Design review of a minibinder against CutA

The target is the divalent cation tolerance protein CutA from Sphingomonadales. Its site combines nonpolar side chains from neighbouring helices and a loop with a rim of polar and charged residues.

Target sequence: MSALIWTVFRDEGQARPVVAILLHEKLVACANLSVEIQSIFLWRDNIDEQHECGVLLKTHQSLLKDAIERLESLHPYETPAILGWQCSEVGVATDAWLSELVEPGGNGG

Starting binder, 74 residues: NPRGREMLTKKETEVVKLAAKLGGKDELTEEDRKKIIYARDELKDFRKKTKDPVYKRVFAELIEILEALLRRLN

Folding the sequences together gives this model.
């Protein structure tokens, strides 16, 4: 079953090296970068805003914990927002593709 | 590693994280200059030693970011 991870970075430049490492280490199969998002959040009893780069990572549920731990070790924020969840429904082709991350002989080739 | 592909060490991971953090700072201090120089020099060494072309590219991109920051400070 497939899983997703959402996180944000200051900008694309901060995100790209981290994303490249996660992909290369085969902890995730895909990253979608939303290079300019507006983040609105509560900070010290005020509503604040920042532009950030959003990243959606696609992986297999069996890798979800390891991918999050690796992302935490690489993430430049002191308290990064990192949210991961299992997909309850997945398209047939997508599920097959993401399962290649964890299949013998399918992930190195 | 028998695959011929290296995994990042703990030190390499820490330096990559530091470089990304520095690259995202809005304002840079003189203490940051020392950290930028440290991270850049470590990344140059990592790039020279690694046989992995993807890690070489990651290190090169981070070095370029840090060198741009040094130009802003002076």
């Amino acid at each position: 079953m497939s899983a997703l991870i959402w996180t944000v970075f200051r900008d694309e430049g901060q995100a790209r090296p981290v994303v490249a490492i996660l992909l290369h280490e085969k902890l995730v199969a895909c990253a979608n970068l939303s290079v300019e998002i507006q983040s609105i959040f509560l900070w010290r009893d005020n509503i604040d805003e920042q532009h950030e780069c959003g990243v959606l990572l696609k992986t297999h549920q069996s890798l979800l914990k390891d991918a999050i731990e690796r992302l935490e070790s690489l993430h430049p924020y002191e308290t990064p927002a990192i949210l991961g969840w299992q997909c309850s429904e997945v398209g047939v082709a997508t599920d097959a593709w993401l399962s290649e991350l964890v299949e013998p002989g399918g992930n190195g080739g | 590693n028998p695959r011929g592909r290296e995994m990042l060490t703990k030190k390499e991971t820490e330096v990559v994280k530091l470089a990304a953090k520095l690259g995202g700072k809005d304002e840079l201090t003189e203490e940051d200059r020392k950290k930028i120089i440290y991270a850049r020099d470590e990344l140059k060494d990592f790039r020279k030693k690694t046989k992995d072309p993807v890690y070489k590219r990651v290190f090169a991109e981070l070095i370029e970011i840090l060198e741009a920051l040094l130009r802003r400070l002076n």

At the start, binder helix 1 lies along target S73 to P76, helix 3 covers target P17, I21 and H24, and the N-terminal loop reaches target I21, H24 and E25. Nothing was tested in the laboratory, so all structures and effects on binding are predictions.

The first design, E61Y in helix 3, scores above the starting binder. The glutamate has no stable partner, whereas the tyrosine lies against target G13, R16 and P17 and hydrogen bonds to the G13 backbone. Glycine leaves the helix surface exposed, which probably suits a flat ring with a polar tip. This becomes the current lead.

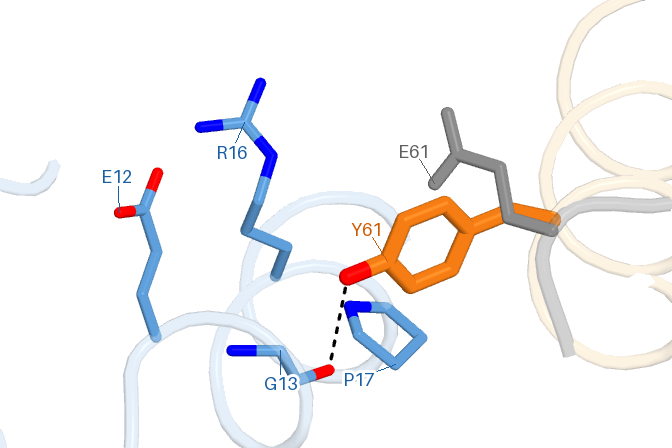
E61Y near target E12, G13, R16 and P17, with the old side chain gray, the new one orange and target residues blue. Here and below, any dashes link polar atoms that lie close in one sampled model; some don't hold up in repeat predictions, and the text doesn't count them.

With R3N in the N-terminal loop and A20L in helix 1, predicted affinity rises. Position 3 makes no lasting contact in either form. Leucine keeps alanine's backbone hydrogen bond to target Q14 and its contact with P76, and adds packing against Q14. Better filling is the likely benefit, though this pair cannot establish it. Both replacements are kept.

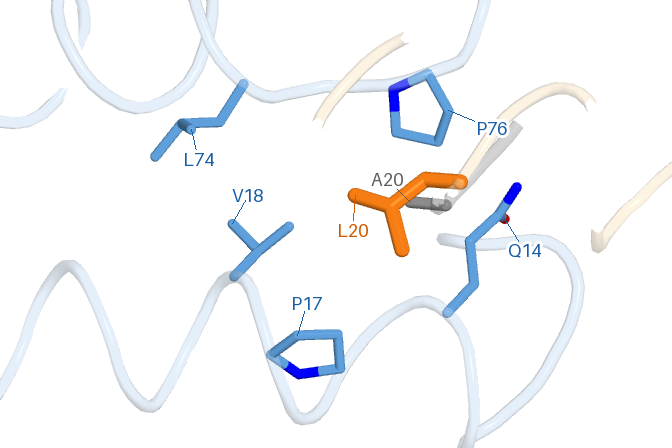
A20L among target Q14, P17, V18, L74 and P76.

V58D, in helix 3, is predicted to bind far more weakly than the current lead. Valine rests on target I21; aspartate meets P17 instead, and binder Y55 also loses I21. Burying a carboxylate against this nonpolar patch is probably costly, and valine stays.

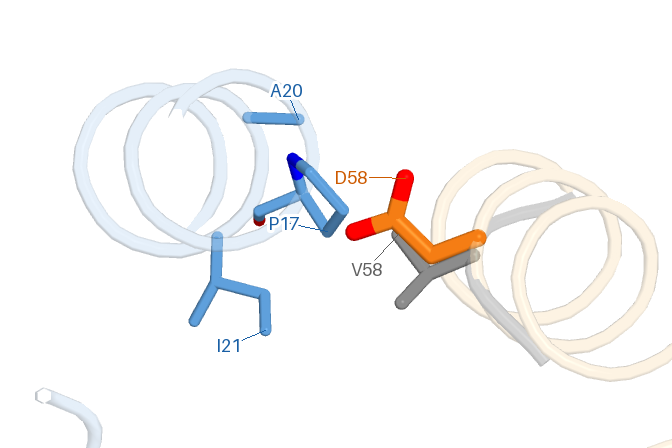
V58D facing target P17, A20 and I21.

Pairing L8M in the loop with I37E in helix 2 leaves the score about level. Methionine still reaches target I21, though leucine's backbone hydrogen bond to target E25 is gone. Position 37 engages the target neither before nor after. Neither replacement is adopted.

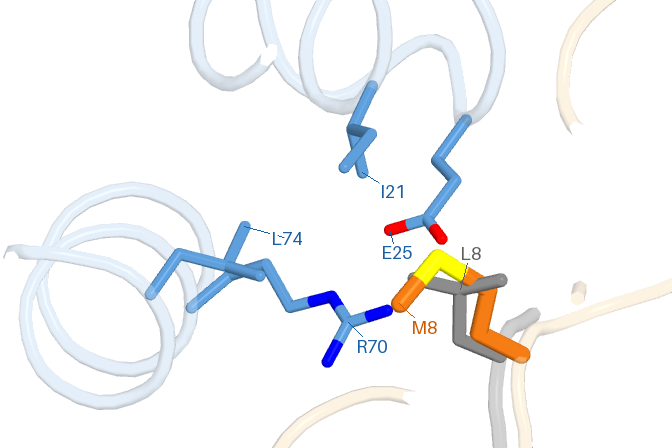
L8M beside target I21, E25, R70 and L74.

L8V, at the same loop position, is expected to reduce affinity. Valine gives up target I21 and the hydrogen bond, only grazing E25 and R70, while binder M7 loses its hold on both. A short, branched side chain seems unable to anchor the loop as leucine or methionine can, so leucine remains.

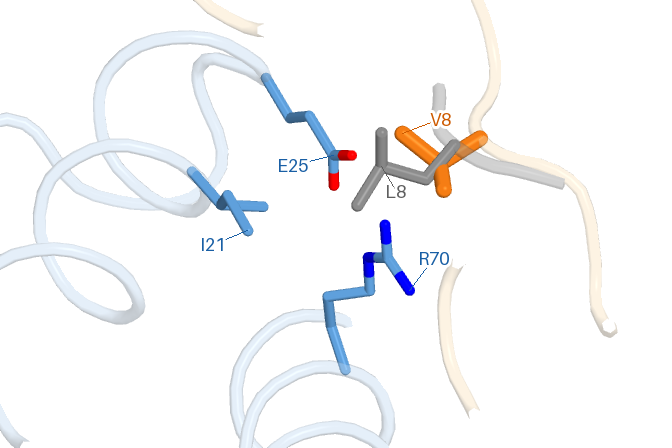
L8V with target I21, E25 and R70.

Y61L in helix 3 scores below the current lead and is dropped. Leucine retains target P17 but loses both the packing and the hydrogen bond at G13. Nonpolar bulk alone apparently cannot replace tyrosine's reach and hydroxyl.

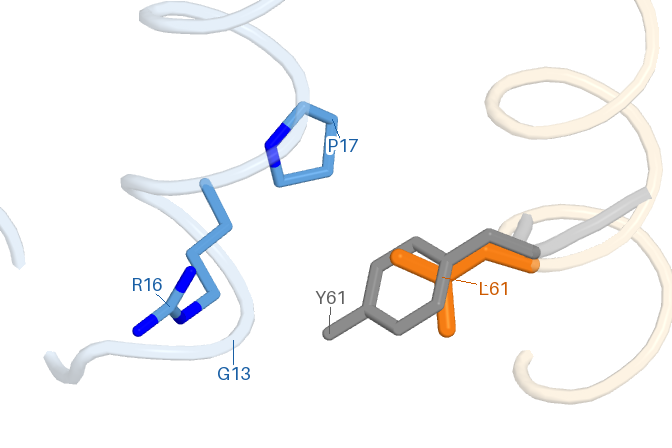
Y61L opposite target G13, R16 and P17.

One residue along, L62R is inferior by the score. Leucine only brushes target P17, and arginine does little more at G13 and P17, but binder Y61 loses its contacts with both. The harm is therefore probably indirect, through disturbance of the neighbouring tyrosine. The current lead stands.

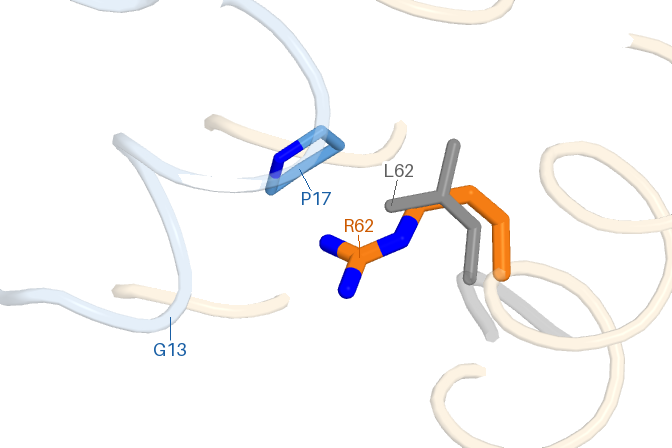
L62R near target G13 and P17.

When G24Y in helix 1 accompanies Y55R in helix 3, predicted affinity falls sharply. The new tyrosine meets target R10, P76 and Y77, where glycine offered little. Arginine at 55 holds target H24 but surrenders I21 and the E25 hydrogen bond, and binder T13 and K17 lose target L74. Removing the ring over I21 or crowding helix 1 could each be responsible; both replacements are discarded.

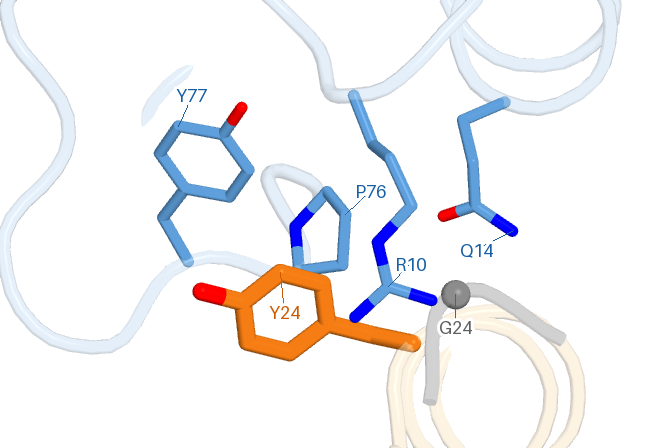
G24Y among target R10, Q14, P76 and Y77.

The design combining L20F in helix 1 and Y61K in helix 3 scores far below the current lead and is set aside. Phenylalanine leaves target Q14 and P76 for P17, V18, I21 and L74, while binder T13, K17 and Y55 each lose packing. Lysine stays against target G13 and P17 without tyrosine's hydrogen bond. The large ring may wedge the interface out of register, but its effect cannot be separated from the lysine's.

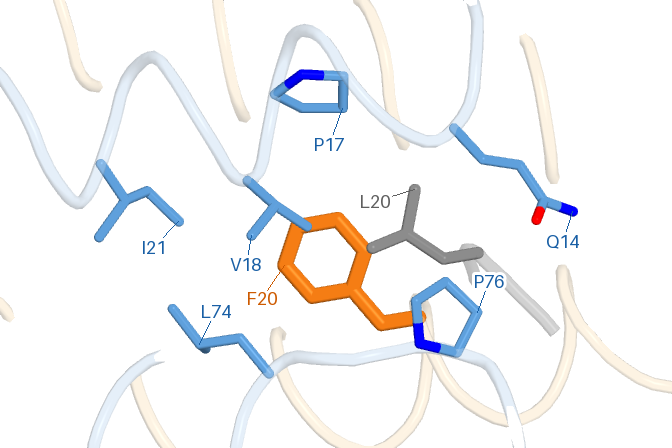
L20F with target Q14, P17, V18, I21, L74 and P76.

K17R in helix 1, together with I65T in helix 3, is expected to enhance affinity. Arginine preserves lysine's contacts with target L74 and H75 and adds hydrogen bonds to the backbone of H75 and Y77. Binder L20 and L62 also settle against target P17. Position 65 has no regular partner either way, so the guanidinium group bridging the target loop is the plausible, though unisolated, cause. Both enter the current lead.

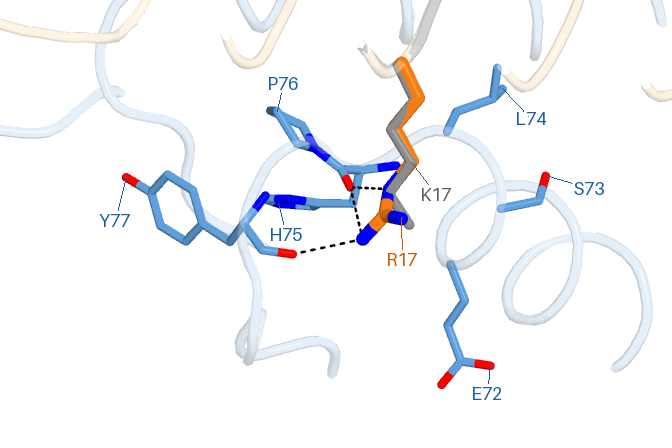
K17R alongside target E72 to Y77.

With E6M in the loop and L62F in helix 3, the binder is predicted to bind more weakly. Position 6 stays marginal, and phenylalanine meets only target P17, as leucine does. Meanwhile binder L20 loses target P17 and binder Y55 loses target I21, perhaps because the added bulk shifts the helices. Neither is retained.

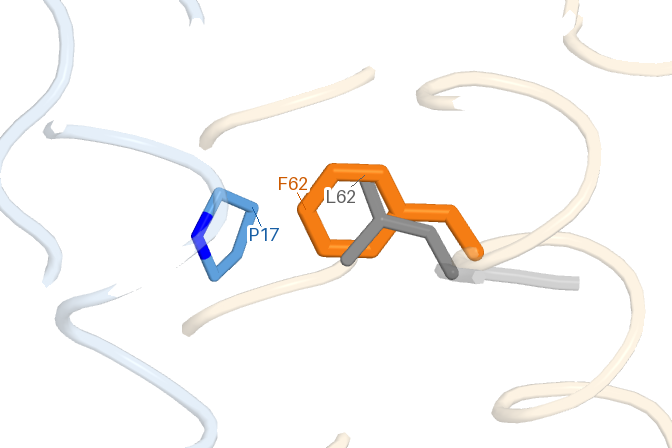
L62F against target P17.

P2V, near the N-terminus, makes no appreciable difference to predicted affinity. Neither residue holds a contact with the target, and proline stays.

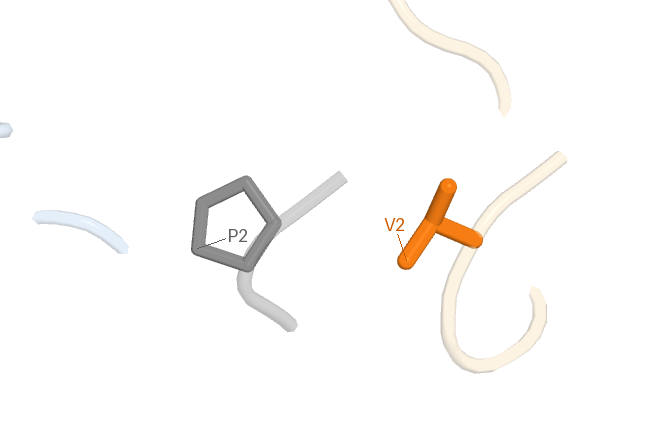
P2V, with the old binder overlaid on the new pose and no target residue near enough to draw.

The loop replacements E6P and L8V together score below the current lead and are rejected. Proline gains target H24, but valine again loses target I21 and the E25 hydrogen bond, and binder M7 again disengages. The resemblance to L8V alone suggests that valine is the liability.

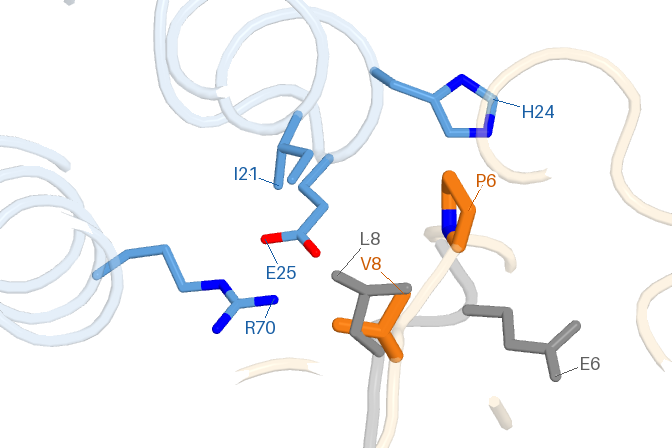
L8V and E6P near target I21, H24, E25 and R70.

Predicted affinity is essentially unchanged by L20V and K21I in helix 1. Valine keeps target Q14 and P76 and trades P17 for V18. Isoleucine keeps target P76 but forfeits lysine's salt bridge to E78. That bridge may be dispensable, unless the replacements offset each other. The current lead is retained.

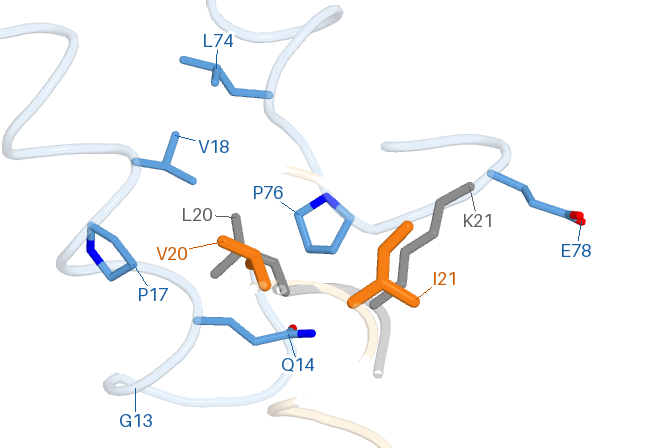
L20V and K21I with target Q14, P17, V18, P76 and E78.

N3R restores the original loop residue and scores about the same, so asparagine stays. Both side chains touch target K26, and arginine adds L27. This indifference supports A20L as the useful half of the earlier pair.

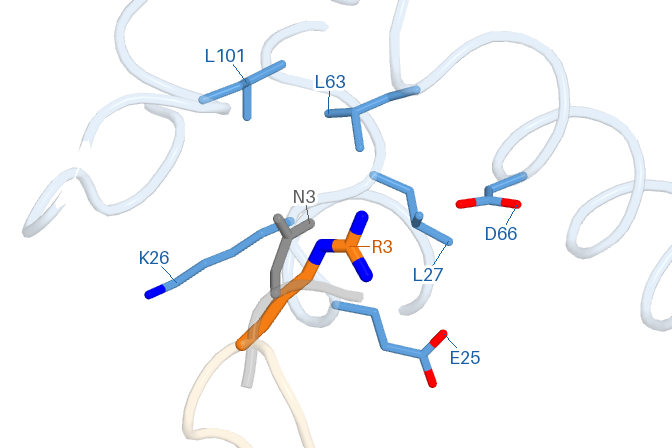
N3R near target E25, K26 and L27.

R5K with E6S, also in the loop, leaves predicted binding much as it was. Lysine, like arginine, sits beside the positive charge of target K26, and serine sheds only a glancing contact with target E25. Neither is carried forward.

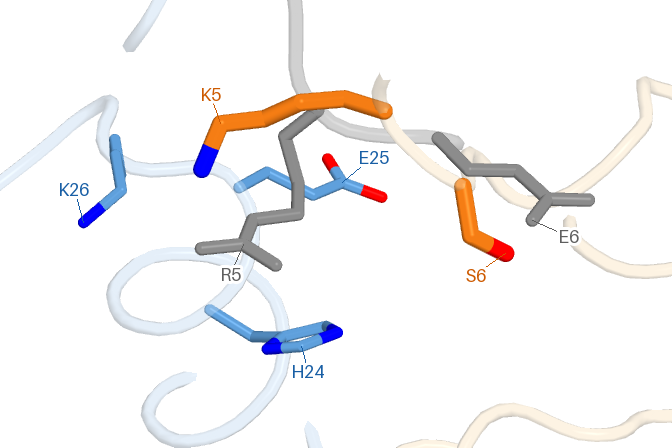
R5K and E6S beside target H24, E25 and K26.

The best design overall carries R3N, K17R, A20L, E61Y and I65T. It scores far above the start, and its interface is predicted with confidence.

Final sequence: NPNGREMLTKKETEVVRLALKLGGKDELTEEDRKKIIYARDELKDFRKKTKDPVYKRVFAYLIETLEALLRRLN

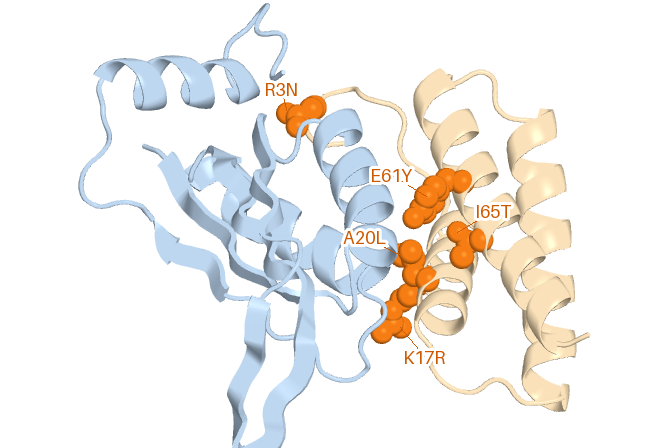
The final complex, with the target pale blue, the binder pale orange and side chains that differ from the start as orange spheres.

The predictions favor a binder that covers target P17 and I21 with nonpolar surface and hydrogen bonds to the exposed backbone nearby. On binder helix 3, that means tyrosine at 61, valine at 58, leucine at 62 and probably tyrosine at 55. On helix 1, where the evidence comes from paired replacements, they favor arginine at 17 to reach the target loop and a medium aliphatic residue at 20. Binder position 8 needs the length of leucine or methionine, while 2, 3 and 5 tolerate the replacements tried.

The predictions argue against aspartate at 58, valine at 8, leucine at 61 and arginine at 62. Aromatic residues at 20, 24 and 62, arginine at 55 and lysine at 61 are also suspect, although each was seen only in a pair. In these models, added bulk tends not to pay when established contacts with target I21 or L74 are lost along with it.